Interviewer: An arginine in one of the target's loops meets both CDR1 and CDR3 of this nanobody. The target is a DUF433 domain-containing protein from Terriglobia, possibly just one domain of it.

Its sequence is: MASLDWSQCPAVESISGKVSGAWVFRDTRMPVSIVFENLEAGLTVEEVMEEFDVTRDQLNAVLEFVAHSLEAPPPVSTLTGSSPSADARSL

The starting nanobody, numbered sequentially rather than by an antibody scheme, is: QVQLQESGGGLVQPGGSLRLSCSASGSILRILDMGWYRQALGKQRELVANIDFRGTITYIDSVKGRFTISRDNAKNMVYLQMNSLKPEDTAVYFCNAEVLFRGSGGGGGDYWGQGTQVTVSS

Predicted starting complex, target first:
């Protein structure tokens, strides 16, 4: 399963020794995954923001990053007789 | 203000068991990671066991199979069950927790307990 390169999202960070290196909202200890898990479980955006002290700006920055990540075409395979590797091409 | 309080230390014979407890109190939104460290006399503090916010558990090799970490999120408690104790397990055991503060915009901190002595001696 492919995963997003969260190092490209300016609103999040992963720091050794901070929440075991989990991706958190920048300048916080709040794991980004908790937001998505609770939205998946059926909480509204407003409920998640209030429950976990997440701002609209923090949420929007993560959503914008995800949206932009989906605009890039999938990586392409090396084509016969062509210069390859598409693993980074769609960035 | 967040405070951690350990209990359950004591003197035990080799092969014995102890259960350490750590309670966290204060204005806590959520406890993220919790763990146990130990420090033997004249040595550096070392990790013993950690349980992260997703429930992933890590032990140092020397305690695997003998020690079990667990947590009770509803009570803000973490436990360390120590079985088959050996003299080399003698140390002061410290609870550590990463905590999110209530009403802080995602603020938090690392907290340490004062430590509880475990002595394994014949």

What surrounds that arginine?

Designer: It is target R29, on a surface with loop residues V19, S20, P31 and D53 and helical residues I34, E51 and F52. Every structure here is computed, and every effect on binding is a model's judgment of the interface, not a measurement.

Interviewer: The first step makes the binder swaps L29A, F53L, R54Y and G105P. What happens?

Designer: L29 rests on target F52, F53 covers target V19, A22 and P31, R54 has no steady partner, and G105's backbone hydrogen-bonds to target D53. The set is predicted to impair binding. No reliable pose emerges, so no single swap can be blamed.

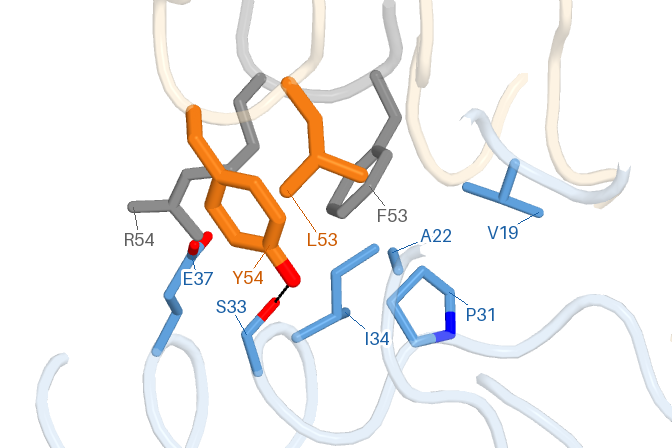
Binder F53L and R54Y near target V19, A22, P31 and I34, with old side chains gray, new ones orange and target residues blue. Throughout, dashed lines are the polar contacts of just the one model drawn; the description keeps to bonds found in a majority of the models.

Interviewer: What about E98R and G106N, in CDR3?

Designer: E98 forms a salt bridge with target R29 and contacts target V19, while G106 pairs backbones with that arginine. Binding is predicted to suffer, and the placement becomes uncertain. Putting a positive charge opposite R29 may cause repulsion.

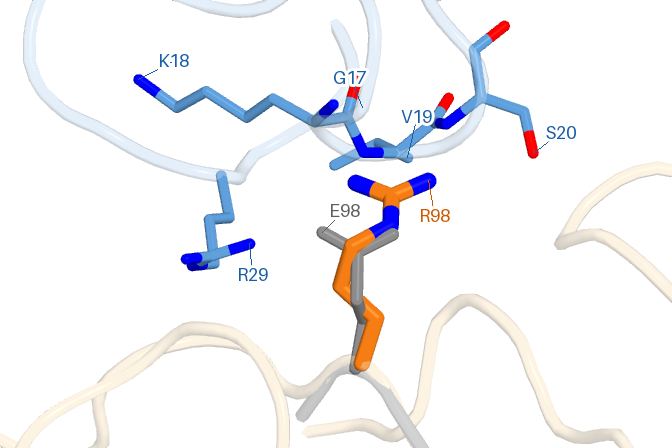
Binder E98R, laid onto the earlier pose, near target V19 and R29.

Interviewer: And R30P with V99N?

Designer: R30 grazes target I34 and F52, and V99 grazes target R29. These swaps are predicted to impair binding, leaving no dependable pose. Such light contacts explain little, though proline could distort CDR1.

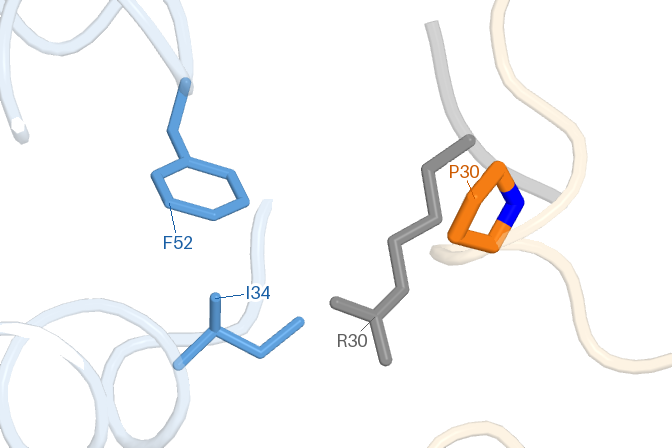
Binder R30P, laid onto the earlier pose, near target I34 and F52.

Interviewer: How do R30Y, D52N and R54Y fare?

Designer: Besides R30's light contacts, D52 brushes target S20, and R54 has no regular partner. The prediction is improved binding, making this the best design so far. Y30 packs against target I34, N52 against S20, and Y54 against S20 and A22. Binder R102 also gains a salt bridge to target E51. The rings plausibly cover surface that flexible arginines leave open.

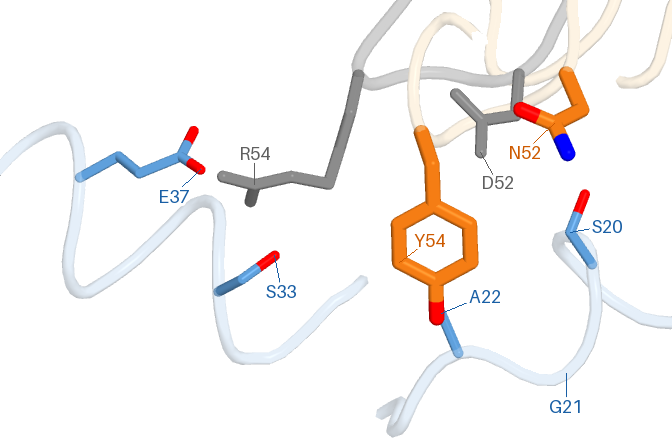
Binder R54Y and D52N near target S20, A22 and S33.

Interviewer: From there, what do L29A and the reversal N52D do?

Designer: L29 lies against target F52, and N52 against target S20. The pair is predicted to improve binding, so both are kept. Each new residue makes only glancing contact, but binder F53 gains a backbone hydrogen bond to target S20. Perhaps the smaller alanine lets the loops settle differently.

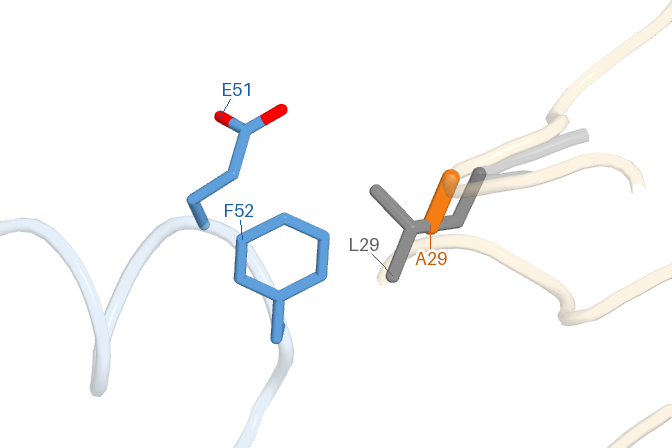
Binder L29A beside target E51 and F52.

Interviewer: Next come D52N, V99L and G109E.

Designer: D52 skims target S20, while V99 and G109 skim target R29. Here the model predicts impaired binding. N52 stays marginal, and L99 and E109 find no steady partner. Binder F53 loses its bond to target S20 and E98 lets go of target V19, suggesting a looser hold on that loop.

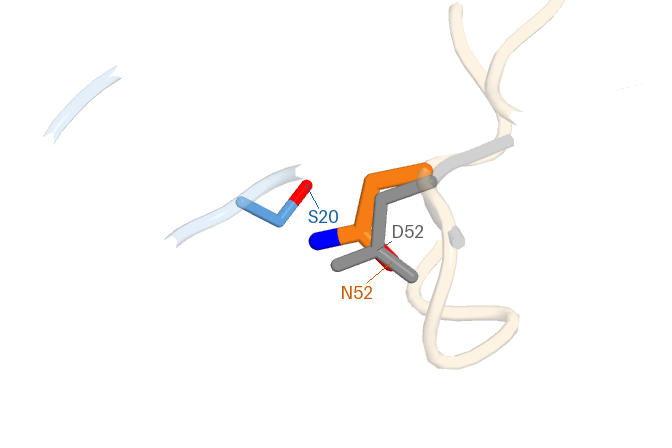
Binder D52N beside target S20.

Interviewer: What about F53L and T58N, in CDR2?

Designer: F53 spans target V19, A22, P31 and I34, with its backbone bonded to S20. T58 has no lasting contact. Binding is predicted to be greatly impaired, and no convincing pose remains. In this setting, leucine may not cover enough of the ring's patch.

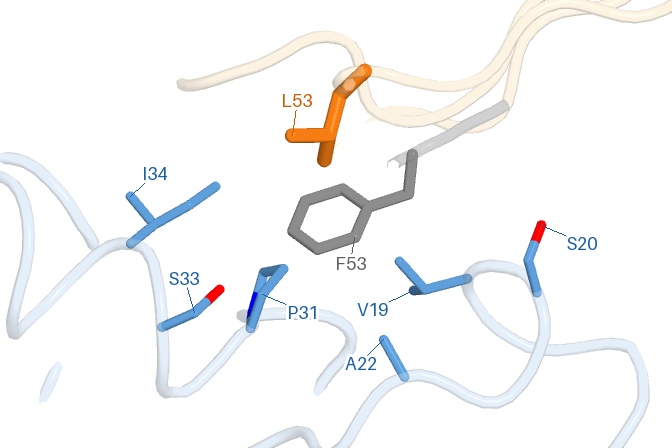
Binder F53L near target V19, A22, P31 and I34.

Interviewer: Suppose CDR3 takes S104Y, G105L, G108W and G109Q.

Designer: The backbones of S104 and G105 bond to target D53, and G108 and G109 brush target R29. The predicted result is a severe impairment, without a settled pose. So much added bulk may crowd a loop that binds through its backbone.

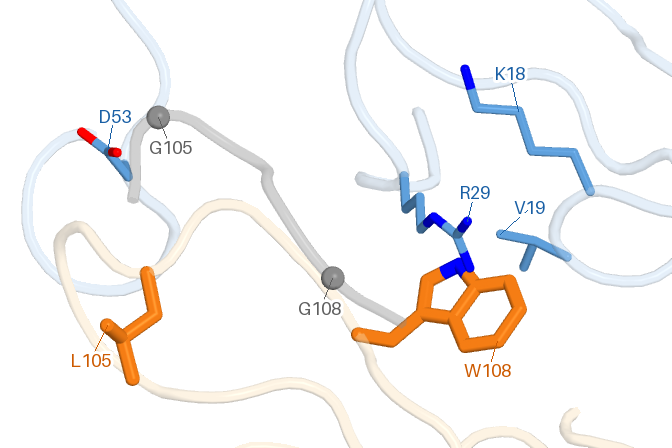
Binder G108W and G105L near target V19, R29 and D53.

Interviewer: And Y30I, L32F, E98Y and R102Y?

Designer: Y30 sits on target I34, and L32 on target V19 and P31. E98 and R102 form salt bridges with target R29 and E51, respectively. This step is predicted to impair binding sharply. The model cannot place the nanobody reliably, possibly because both charge pairs vanish while the packing changes.

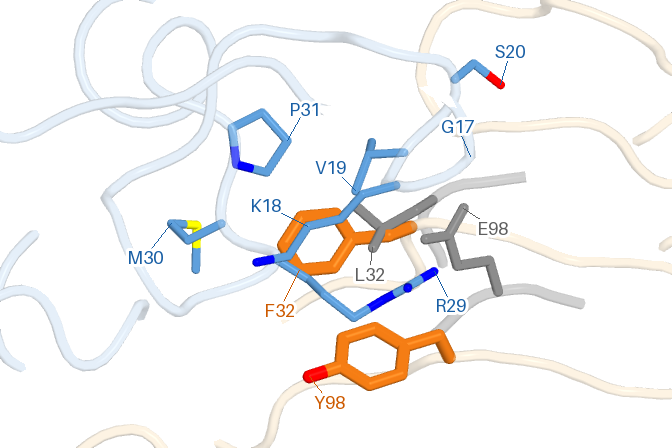
Binder L32F and E98Y near target V19, R29 and P31.

Interviewer: What comes of G105P with G109E?

Designer: G105 has its backbone bond to target D53, and G109 just reaches target R29. Predicted binding improves, and both swaps carry forward. P105 only grazes D53 and E109 has no steady partner, but binder G103 and G108 now pair backbones with target E51 and R29, respectively. Binder A29 also settles on target F52, although E98 releases target V19 and L100 stops packing against target R29. Proline may steady a useful loop shape.

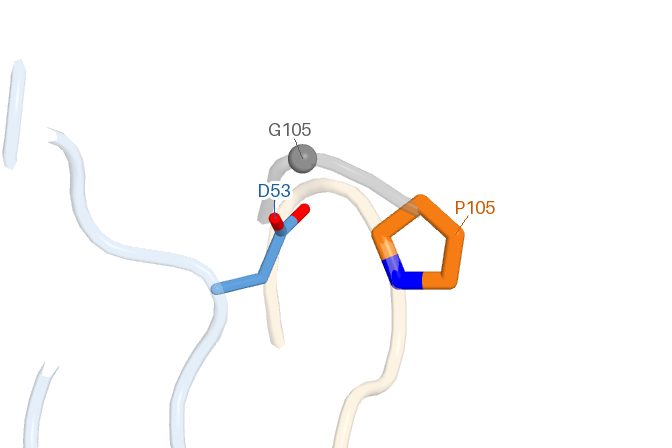
Binder G105P beside target D53.

Interviewer: On that design, how about D52N and S104R?

Designer: D52 now packs against target S20, and S104 lightly meets target F52 and D53. A large impairment of binding is predicted. N52 bonds to the backbone of target V19 and S20, binder D33 engages both too, and R104 grazes target E51. However, binder F53 loses V19 and S20, and A29 loses target F52. The new polar contacts may come at the expense of that packing.

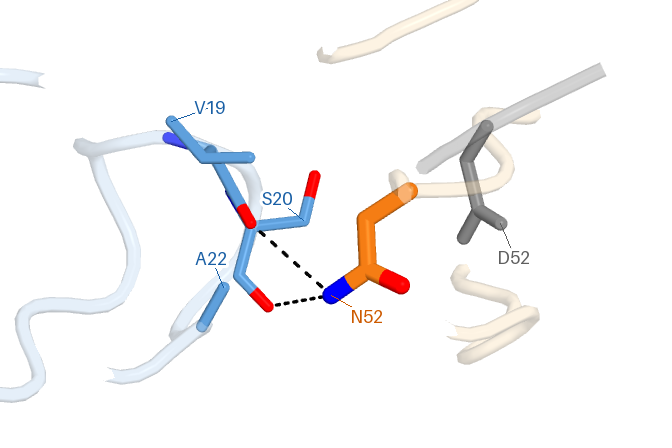
Binder D52N near target V19, S20 and A22.

Interviewer: What do F53D and Y54R do?

Designer: F53 covers the patch from target V19 to I34, and Y54 lies on target S20 and A22. They are predicted to impair binding heavily, and the pose becomes unreliable. Charged groups probably suit this largely nonpolar surface poorly.

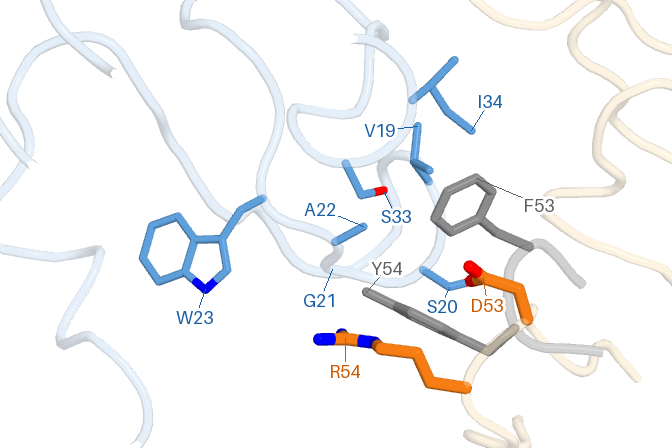
Binder F53D and Y54R near target V19, S20, A22 and I34.

Interviewer: And Y54N with F101Y?

Designer: Y54 has those same partners, while F101 brushes target E51. The prediction is impaired binding. Y101 remains peripheral, N54 hardly reaches target S20, and binder F53 loses its bond there. Asparagine is probably too small to replace the ring.

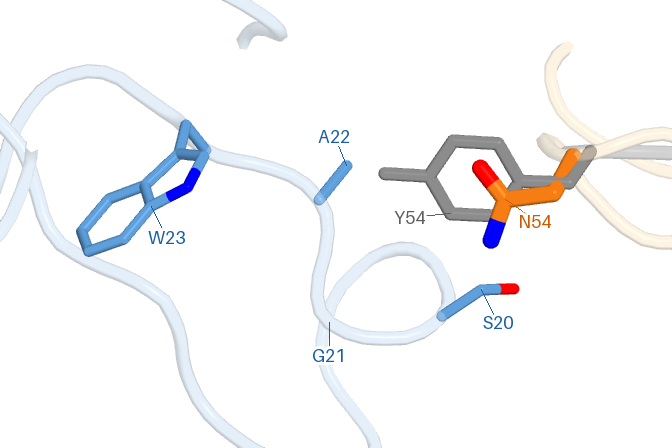
Binder Y54N near target S20 and A22.

Interviewer: What about L100I and G106L?

Designer: L100 nestles against target M30 and F52, and G106 pairs backbones with target R29. Binding is predicted to be much weaker, with no trustworthy pose. Isoleucine branches nearer the backbone and may fit poorly, or the loop may need glycine's freedom.

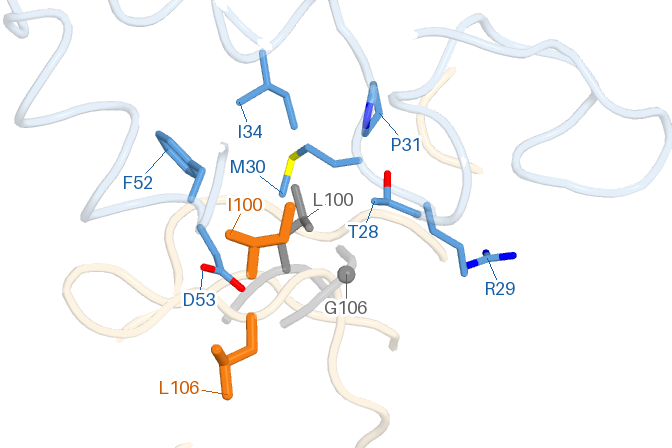
Binder L100I and G106L near target R29, M30 and F52.

Interviewer: How do F53L, T58N and D110E fare together?

Designer: F53 holds its broad patch, while T58 and D110 lack steady partners. The model expects binding to be badly impaired. L53 keeps only target P31, and N58 and E110 stay unengaged. Binder A29 loses target F52, and Y54 loses target S20. Gains elsewhere, including binder L100 on target I34, apparently cannot offset the reduced packing.

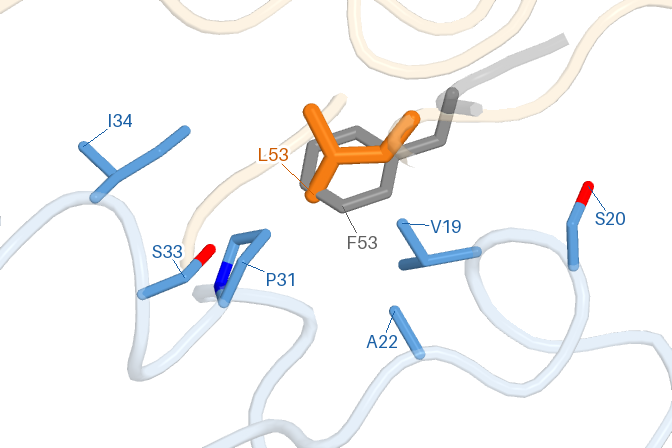
Binder F53L near target V19, A22, P31 and I34.

Interviewer: And A29G with L100M?

Designer: A29 rests on target E51 and F52, and L100 on target M30 and F52. Predicted binding falls steeply, and no firm pose is found. Both swaps alter the packing around that phenylalanine, which may be the cost.

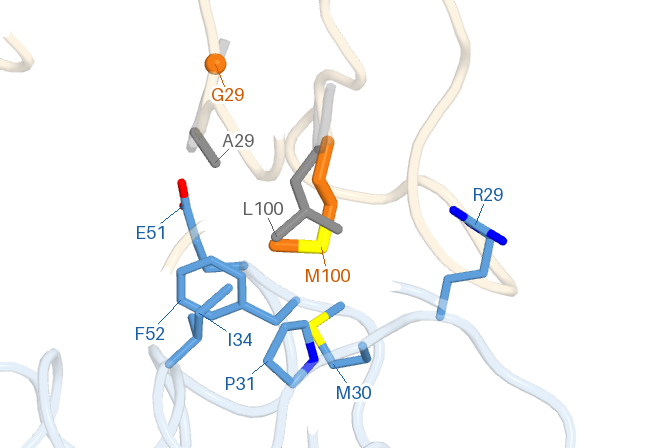
Binder L100M and A29G near target M30, E51 and F52.

Interviewer: What happens with D33V, D52N, F53L and S104R?

Designer: D33 has no steady contact at this point, D52 lies on target S20, F53 covers its patch, and S104 skims target F52 and D53. The combination is predicted to improve binding and becomes the best design so far. V33 and N52 pack against target V19, and N52 also bonds to its backbone. L53 sits on target I34, while R104 stays peripheral. Binder N50 and Y54 gain hydrogen bonds to target S20 and S33, respectively, though some packing and binder R102's salt bridge are lost. Valine may take over the cover of V19, making room for swaps that fare poorly without it, but its effect is not isolated.

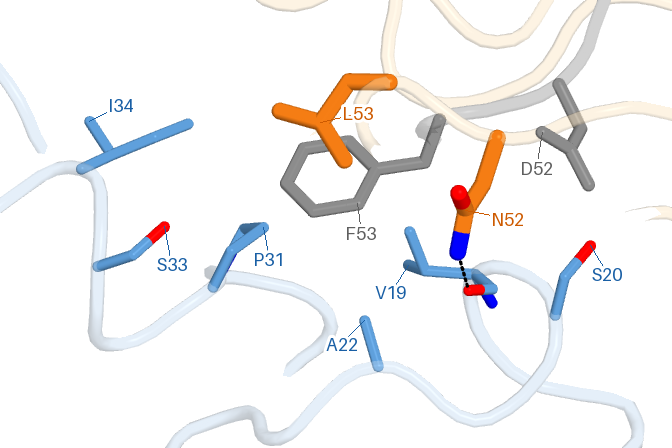
Binder F53L and D52N near target V19, S20, P31 and I34.

Interviewer: And T58N with V99L?

Designer: T58 brushes target S20, and V99 has no regular partner. These are predicted to improve binding, and both stay. N58 hydrogen-bonds to target S20 in place of binder N50, while L99 remains unengaged. The amide may be better placed for that serine, though leucine could help indirectly.

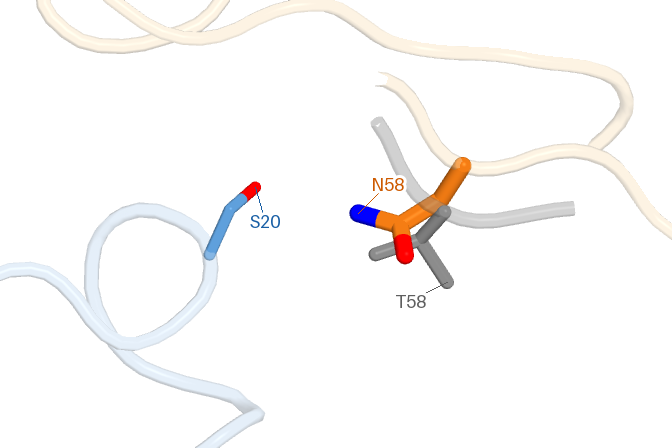
Binder T58N beside target S20.

Interviewer: Which design is best overall?

Designer: That last one, which has a confidently modelled interface and is predicted to bind far better than the start. It carries L29A, R30Y, D33V, D52N, F53L, R54Y, T58N, V99L, S104R, G105P and G109E.

Its sequence is: QVQLQESGGGLVQPGGSLRLSCSASGSIAYILVMGWYRQALGKQRELVANINLYGTINYIDSVKGRFTISRDNAKNMVYLQMNSLKPEDTAVYFCNAELLFRGRPGGGEDYWGQGTQVTVSS

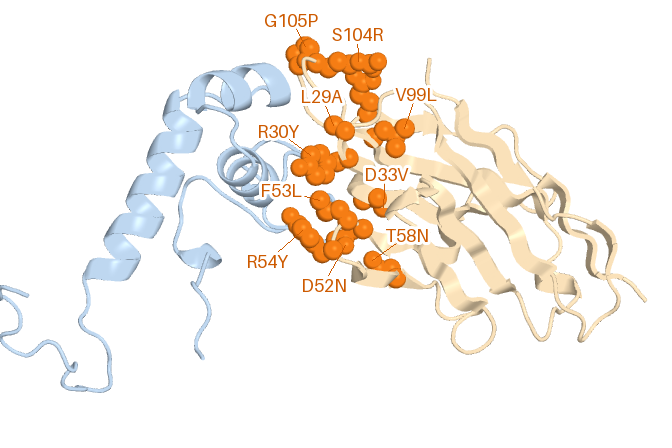
The final complex, with the target pale blue, the binder pale orange and side chains that differ from the start as orange spheres.

Interviewer: So what does this target want from a binder?

Designer: The predictions favor nonpolar cover for target V19, P31 and I34, supplied by binder L32, V33 and L53, and for target M30 and F52, supplied by binder L100. They favor tyrosines that both pack and hydrogen-bond: binder Y30 lies on target I34 and F52 and bonds to E37 and N38, while binder Y54 lies on target A22 and bonds to S33. Binder N52 and N58 offer amides to target V19's backbone and S20.

In CDR3, they favor acidic E98 opposite target R29, R102 against target N38 and F52, and glycines at 103 and 106 whose backbones meet target E51 and D53.

Since swaps always come in groups, the cautions are inferences. The predictions argue against removing binder E98's negative charge, putting charges at binder 53 and 54, replacing L100 or G106, and crowding CDR3's glycine-rich stretch with bulky residues. Leucine at binder 53 is favored only alongside its new neighbors, V33 and N52.